The starting design was an antibody Fv directed at a bacterial peptidyl-prolyl cis-trans isomerase, and it sat on the target mainly through its third heavy-chain loop, CDR-H3. All structures were computed, and each effect on binding is a judgment from the modelled interface rather than a measurement.

Target sequence: MVIIEMENGGVMKAELYPETAPKTVENFIKLVKEGFYDGLIFHRVIPGFMIQGGCPEGTGMGGPGYSIFGEFEQNGFPNPVKHTRGVLSMARAMDPDSAGSQFFIMHEAAPHLDGSYAAFGKVVEGMEVVDQIASQPTDRNDRPKEEQKIRRITIE

Starting design: VH: QVQLVQSGAEVKKPGSSVKVSCKSSGGSFRNYFISWVRQAPGQGLDWMGGIIPKSGRAAYAQKFQGRVTISADIFSNTAYMELNSLTSEDTAVYFCARDSNDQIDFYLAVWGQGTTVTVSS VL: QSALTQPPAVSGTPGQRVTISCSGSDSNSDGYFINWYQQFPGTAPKLLIYSNKNRPSVVPDRFSGSKSGTSASLAISGLQSEDEAEYYCAAYDFIRKKFVFGGGTQLTVL

Modelled complex:
């Protein structure tokens, strides 16, 4: 179980799926324990789709300096988790093995992601915080006009 | 804000090669995937390949494998596409396009103006 | 030969709603993120829709996208004469590691 605390006081709790996406969860937990996500933002939000964060530069172009294996079906790795509301999944470039630190949380179901991204957990409490973030006014690049900053992520 | 500006039109003879440039201005270049897409007269869009300028890692459509070379110079923010052994069937408009780099969906967000290449004897 | 099939032409009158279909030819297309491009004669394509249904903020809300399984659709409501253009669906094929374009659909506004 991980606790995502927003700077504004919102709290999300997510369970992780280490049996489904072992390297993805191991990497996420490692970054959490290092404080990597603390102070980072959700830099891209699209209502009806997802909220995306975990870029150390806040631009969508950054990562932890390494990448991990893509734990999803289109990359030859069984991952049956559907991208339903509240699911956590790893962002990546076009290389299926390019995920690093960036992740997204589903605002609404998006079946077209199934099998193409490494889903690794799900929000179990605080979906109203995800809804609040997703509804923020954005610029033309889907960046929230008011920063949606993570105070810290901790392990429960 | 971000613009992709391509080199000018070219007229080439069969058997020769052409090298088209694509310069990015108004934004970061090195972390994006830069694609090349061509459009023959009256035809649809045909993806040729692309490159991640930071790593120099290129991918090519099978149709063009062995005839096309895609490269990038991160210091000048310029990508290049060179097509060899030209025939009249290579007469087309050649576009460069940059992805979104949003890391969830892969789409061609910004397009250059196109470079017309005419191959005639 | 394209993995994405579009009708070659559609037409409508101003104010009408029109749809342009985009059909995947194999199972890989079930996992596609369909994007749509508008192209006027002599110009570069312009992004209209990404991630099957998402619209850049600069694109009017009368353009909408949808996808179910291997089938996708672009809908244009309140059709205007300025919408007369060629429309392409496209996707990145993760298995084949390439972008795939549909054959294009010429929209004529009568």
């Amino acid at each position: 179980m991980v606790i995502i605390e927003m700077e504004n006081g919102g709290v999300m709790k997510a369970e992780l799926y280490p049996e489904t996406a072992p390297k993805t969860v191991e990497n996420f937990i490692k970054l959490v324990k290092e404080g990597f996500y603390d102070g980072l933002i959700f830099h891209r939000v699209i209502p009806g789709f997802m909220i995306q964060g975990g870029c150390p530069e806040g631009t969508g172009m950054g990562g932890p300096g390494y990448s991990i294996f893509g734990e999803f079906e289109q990359n030859g790795f069984p991952n049956p988790v559907k991208h339903t509301r509240g699911v956590l999944s790893m962002a990546r470039a076009m290389d299926p093995d390019s995920a690093g630190s960036q992740f997204f949380i589903m605002h609404e179901a998006a079946p077209h992601l199934d099998g193409s991204y490494a889903a690794f957990g799900k929000v179990v409490e605080g979906m109203e915080v995800v809804d609040q973030i997703a509804s923020q006014p954005t610029d033309r690049n889907d960046r929230p006009k008011e920063e949606q900053k993570i105070r810290r992520i901790t392990i429960e | 804000q971000v613009q992709l500006v391509q080199s000018g039109a070219e007229v080439k003879k069969p058997g020769s090669s052409v090298k088209v440039s694509c310069k990015s201005s108004g934004g970061s270049f090195r972390n994006y995937f830069i694609s090349w897409v061509r459009q023959a007269p009256g035809q649809g869009l045909d993806w040729m390949g692309g490159i991640i300028p930071k790593s120099g890692r290129a991918a090519y459509a099978q149709k063009f494998q062995g005839r096309v070379t895609i490269s990038a110079d991160i210091f000048s923010n310029t990508a290049y596409m060179e097509l060899n052994s030209l025939t009249s069937e290579d007469t087309a408009v050649y576009f460069c396009a940059r992805d979104s780099n949003d890391q969830i969906d892969f789409y061609l967000a910004v397009w250059g103006q196109g470079t017309t290449v005419t191959v005639s004897s | 030969q394209s993995a994405l099939t579009q009708p070659p032409a559609v037409s409508g009158t101003p104010g009408q709603r029109v749809t342009i279909s985009c059909s995947g030819s194999d199972s890989n297309s079930d996992g596609y993120f369909i994007n749509w491009y508008q192209q006027f004669p002599g110009t570069a394509p312009k992004l209209l829709i990404y991630s099957n249904k998402n619209r850049p903020s600069v694109v009017p809300d009368r353009f909408s996208g949808s996808k179910s399984g291997t089938s996708a659709s672009l809908a244009i409501s309140g059709l205007q004469s300025e919408d007369e253009a060629e429309y392409y669906c496209a996707a990145y094929d993760f298995i084949r590691k390439k972008f795939v374009f549909g054959g294009g659909t010429q929209l004529t506004v009568l």

Numbering is sequential along each chain, not by an antibody scheme. H: and L: mark the binder's heavy and light chains, and unprefixed residues belong to the target.

In CDR-H3, H:D102 formed a salt bridge with R44, while H:Q103 lay against A91, R92 and Q102 and paired its backbone with that of R92. H:I104 rested on F49, M50, Q52 and F104, and H:F106 covered R92, A93 and M94. H:F33, L:Y92 and L:F99 also gathered around M94. Each variant was compared with the parent sequence, meaning the best design up to that point.

Modelling suggested that H:D99E+H:Q103Y enhanced recognition of the target. H:D99 had made no stable contact, whereas the longer glutamate reached M94. H:Y103 kept the glutamine's packing partners, added A93 and made a backbone hydrogen bond to R44, while the backbone pairing with R92 passed to H:I104. A broad aromatic ring may fill this site better than a slender amide, but neither swap was tested alone. Both entered the parent sequence.

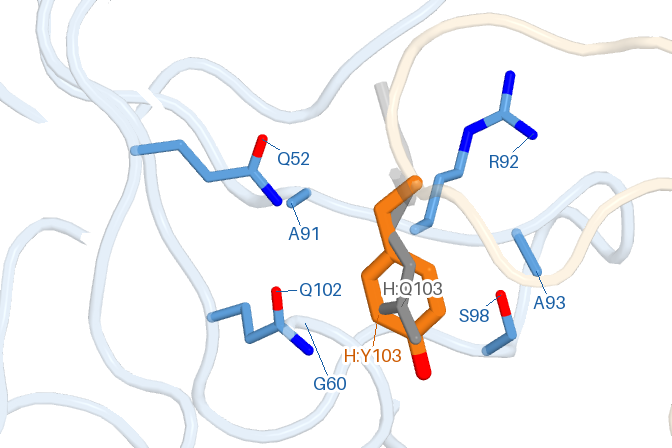
H:Q103Y near A91, R92, A93 and Q102, with the old side chain in gray, the new one in orange and target residues in blue. Here and below, any dashes link polar atoms that lie close in one sampled model; the description keeps to bonds found in a majority of the models.

With L:F94L, predicted binding became much better. This CDR-L3 residue kept its backbone hydrogen bond to Q74 and its packing against Y117, and as leucine it also touched S116. Neighboring L:I95 gained a backbone hydrogen bond to Q74, while L:N54 lost its bond to D142. The smaller, more flexible side chain may have let the loop settle closer, although these modest changes do not fully explain so large a gain. The swap was carried forward.

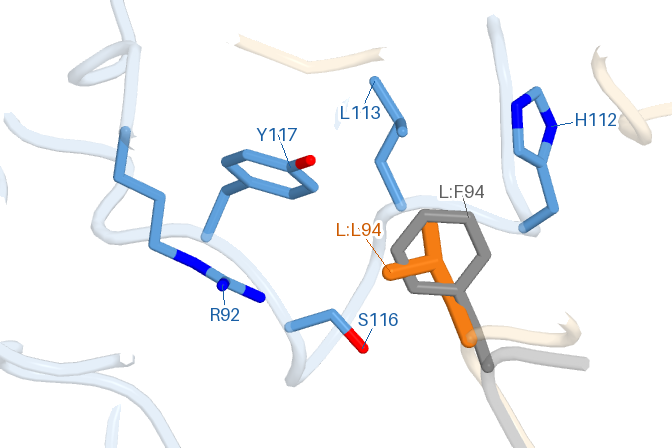
L:F94L beside H112, L113, S116 and Y117.

H:F106Y+L:Y92F left predicted affinity about as it was. H:Y106 still lay on A93 and M94 and added hydrogen bonds to Y117 and the R92 backbone, while L:F92 met M94 as the tyrosine had. Elsewhere, the H:D105 salt bridge with R44 and the L:I95 bond to Q74 disappeared. Gains and losses may have cancelled, and the pair was not kept.

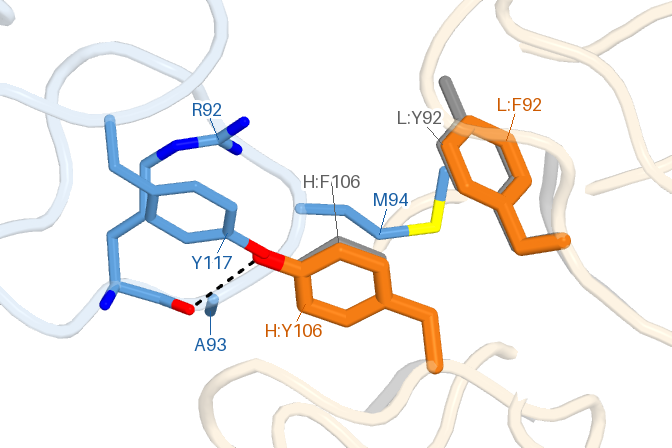
H:F106Y+L:Y92F around R92, A93, M94 and Y117.

In the calculations, L:I95R appeared to be neutral. Arginine made the same backbone hydrogen bond to Q74 as isoleucine, an interaction that needs no particular side chain. Its charge found no partner, and H:D105 lost its salt bridge with R44. The parent sequence was retained.

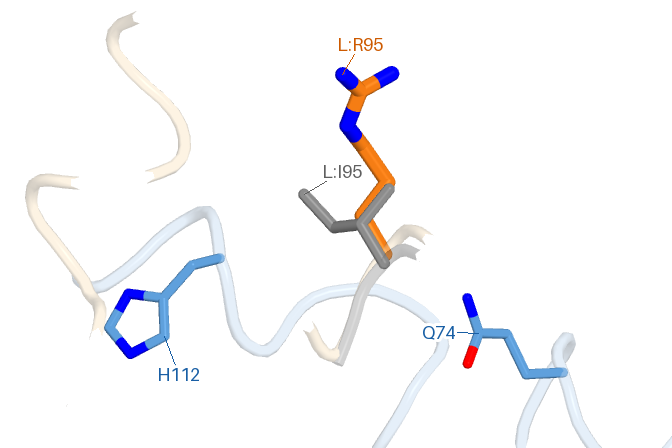
L:I95R near Q74 and H112.

The computed verdict on H:N101G+L:I95L was, in a word, better. Position H:101 only grazed M61 and A93 before and after, and L:L95 preserved the backbone bond to Q74. Glycine might ease a tight turn in CDR-H3, but the contacts neither explain the gain nor show which swap produced it. Both joined the parent sequence.

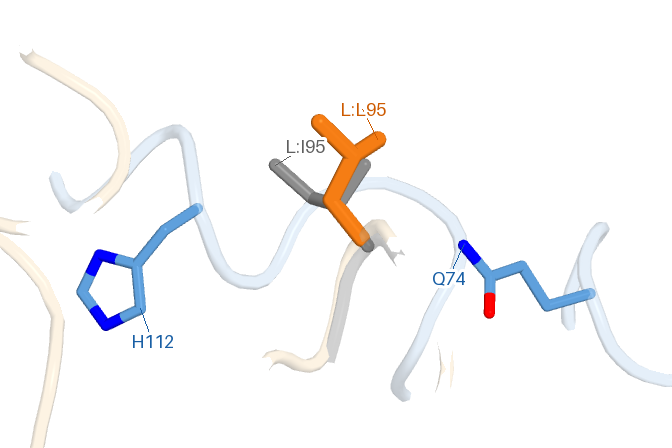
L:I95L near Q74 and H112.

The variant containing L:F33E was predicted to bind far more loosely. The CDR-L1 phenylalanine had lain against I46 and F49, whereas glutamate merely brushed F49. H:E99 gained a hydrogen bond to the M94 backbone, but H:Y103 lost its bond to R44, and both L:L94 and L:L95 lost theirs to Q74. A carboxylate is costly to strip of water and a poor cover for a hydrophobic patch, which probably accounts for the decline. The swap was rejected.

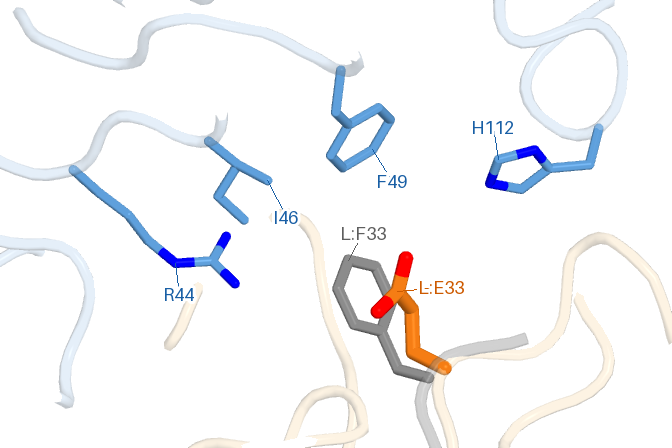
L:F33E among R44, I46, F49 and H112.

The model indicated that H:I104L had little effect on recognition. Leucine kept the contacts with M50, A91 and F104 and the backbone pairing with R92. It gave up F49 and packed against Y117 in place of a backbone hydrogen bond, while L:N54 gained a bond to the R140 backbone. The largely nonpolar pocket seemed to accept either isomer, and isoleucine stayed.

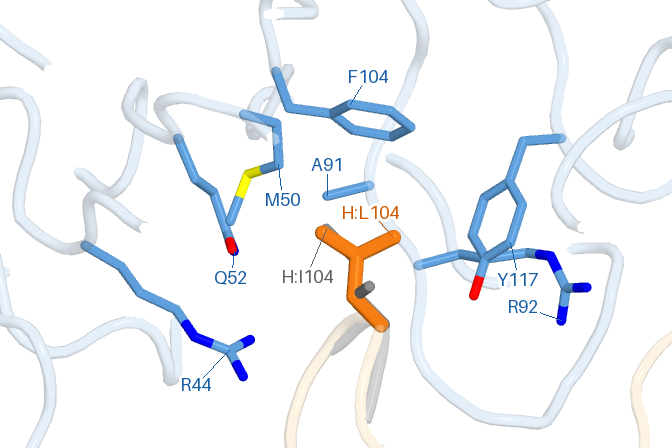
H:I104L in the pocket formed by M50, A91, R92, F104 and Y117.

As for H:F33D+L:F99Y, modelled binding became much worse. Both phenylalanines had packed against M94. H:D33 instead hydrogen-bonded to its backbone, and L:Y99 held no lasting contact. H:Y32 reached M61 and L:N54 bonded to D142, but the H:R57 bond to N75 was lost, as were those from L:L94 and L:L95 to Q74. Methionine sulfur sits well against aromatic rings, so opening this enclosure was a likely cause, though the swaps cannot be judged separately. Neither was kept.

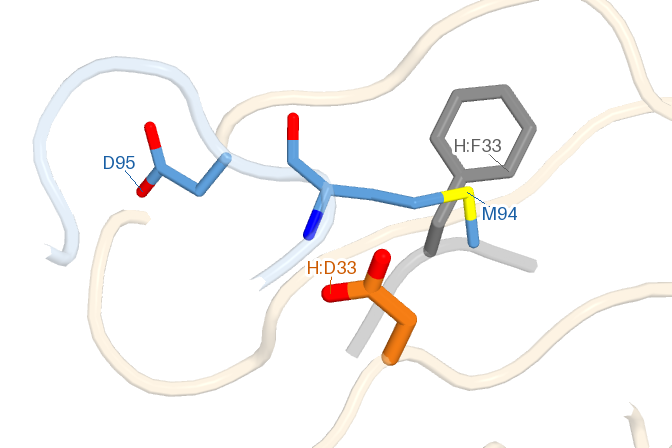
H:F33D next to M94 and D95.

L:N54H left computed affinity essentially unchanged. The CDR-L2 asparagine had only skimmed R140, N141 and D142, whereas histidine packed on N141 and hydrogen-bonded to D142 and the R140 backbone. However, L:Y50 lost its bond to N141 and H:I104 its contact with M50. Polar bonds at the rim compete with water and may have been worth little. The parent sequence stood.

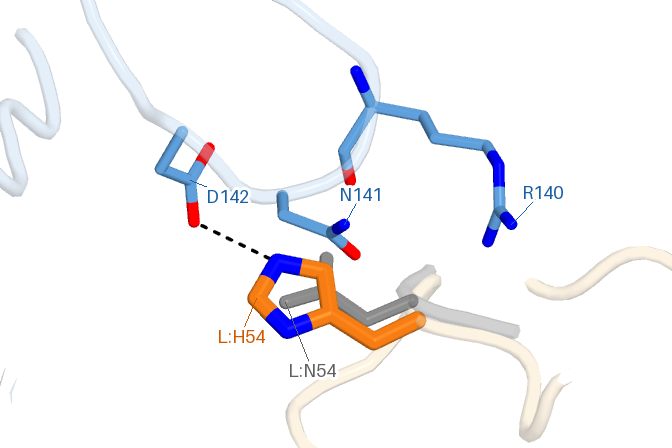
L:N54H alongside R140, N141 and D142.

By the model's account, H:D102L+L:F33E compromised binding. H:D102, which in the parent sequence made only glancing contact with M61, R92 and A93, became a leucine resting on G60 and M61. L:E33 again lacked the ring's packing on I46 and F49. H:Y103 exchanged its R44 bond for bonds to G60 and S98, and H:I104 slipped off F49 and M50. The decline was smaller than with L:F33E alone, so the leucine may have compensated in part, but it was not tested by itself. The pair was dropped.

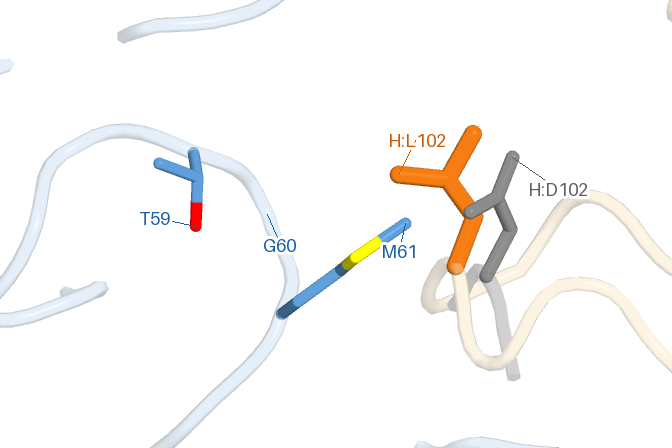
H:D102L beside T59, G60 and M61.

Neutral best summed up the prediction for H:I104L+L:K97L. H:L104 touched M50, F104 and Y117 and kept its pairing with R92, but left F49 and A91. L:L97 packed against Q74 as lysine had, without the hydrogen bond to its backbone. That bond therefore seemed dispensable, and neither swap was adopted.

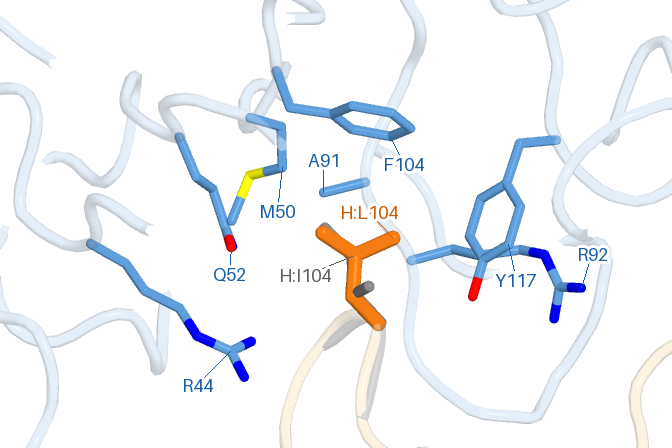
H:I104L near M50, R92, F104 and Y117.

The sequence carrying L:D30E was expected to bind about as tightly as the parent sequence. Neither acid made persistent contact with the target, so the extra methylene presumably changed little. Aspartate remained.

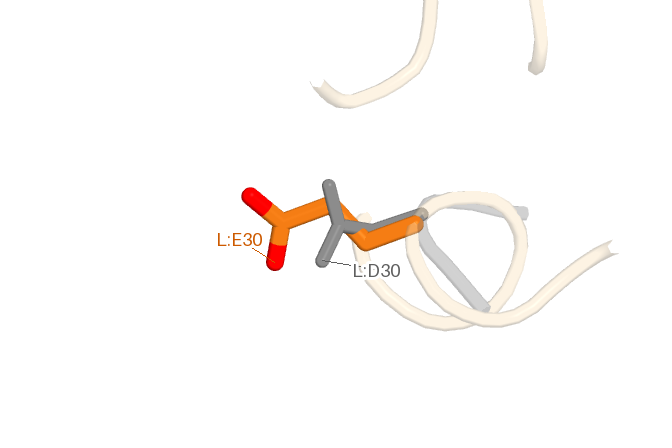
L:D30E, with no target residue close enough to be drawn.

Modelling suggested that H:I104L+L:L95R did not appreciably alter recognition. H:L104 lay against M50, A91, F104 and Y117, still paired with R92, and L:R95 maintained the backbone bond to Q74. This agreed with the earlier tolerance for each residue, and the parent sequence was kept.

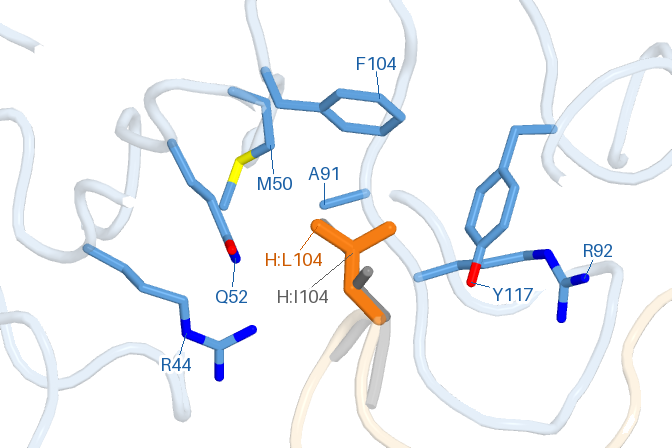
H:I104L surrounded by M50, A91, F104 and Y117.

With H:I104L+L:D30E, predicted binding stayed about where it was. H:L104 packed only against F104 and Y117 but preserved the pairing with R92, and L:E30 remained out of contact. The exact packing partners of this leucine apparently mattered little. The swaps were not carried forward.

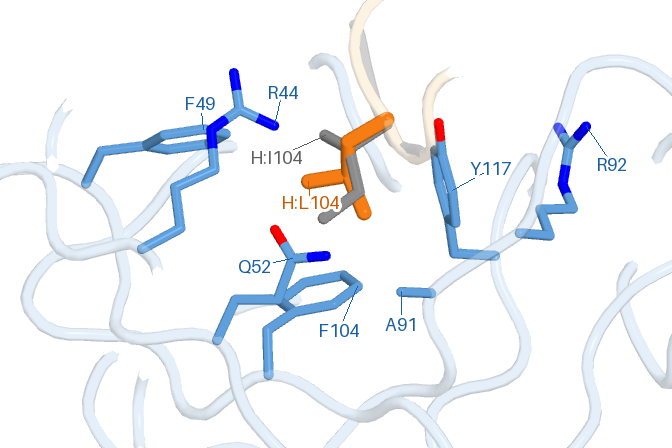
H:I104L near R92, F104 and Y117.

The best design overall carried H:D99E+H:N101G+H:Q103Y+L:F94L+L:I95L. It was predicted to bind far better than the starting design, and its interface was modelled with confidence.

Final design: VH: QVQLVQSGAEVKKPGSSVKVSCKSSGGSFRNYFISWVRQAPGQGLDWMGGIIPKSGRAAYAQKFQGRVTISADIFSNTAYMELNSLTSEDTAVYFCARESGDYIDFYLAVWGQGTTVTVSS VL: QSALTQPPAVSGTPGQRVTISCSGSDSNSDGYFINWYQQFPGTAPKLLIYSNKNRPSVVPDRFSGSKSGTSASLAISGLQSEDEAEYYCAAYDLLRKKFVFGGGTQLTVL

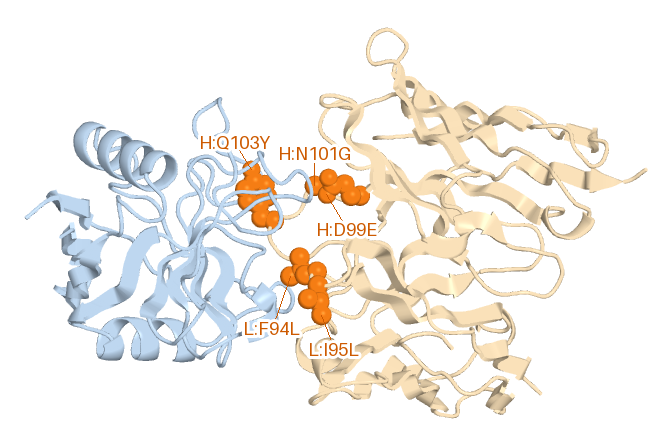
The whole final complex, with the target in pale blue, the binder in pale orange and side chains that differ from the start as orange spheres.

For this target, the predictions favor a hydrophobic center held in place by backbone hydrogen bonds. H:104 suits isoleucine or leucine, reaching toward F104 while its backbone pairs with R92. Beside it, tyrosine at H:103 covers A91 to A93, although its benefit was seen only together with glutamate at H:99, just as glycine at H:101 was favored only together with leucine at L:95. The models prefer an aromatic ring at L:33 over I46 and F49, and aromatic rings around M94 from H:33, H:106, L:92 and L:99. At L:94, leucine against Y117 is strongly preferred to phenylalanine, with the CDR-L3 backbone bonded to Q74. Positions L:30, L:54, L:95 and L:97 appear tolerant of the swaps tried, and extra hydrogen bonds at the rim brought no predicted gain. The main thing to avoid is replacing the rings on I46, F49 or M94 with acidic side chains, since every variant that did so was predicted to bind more weakly.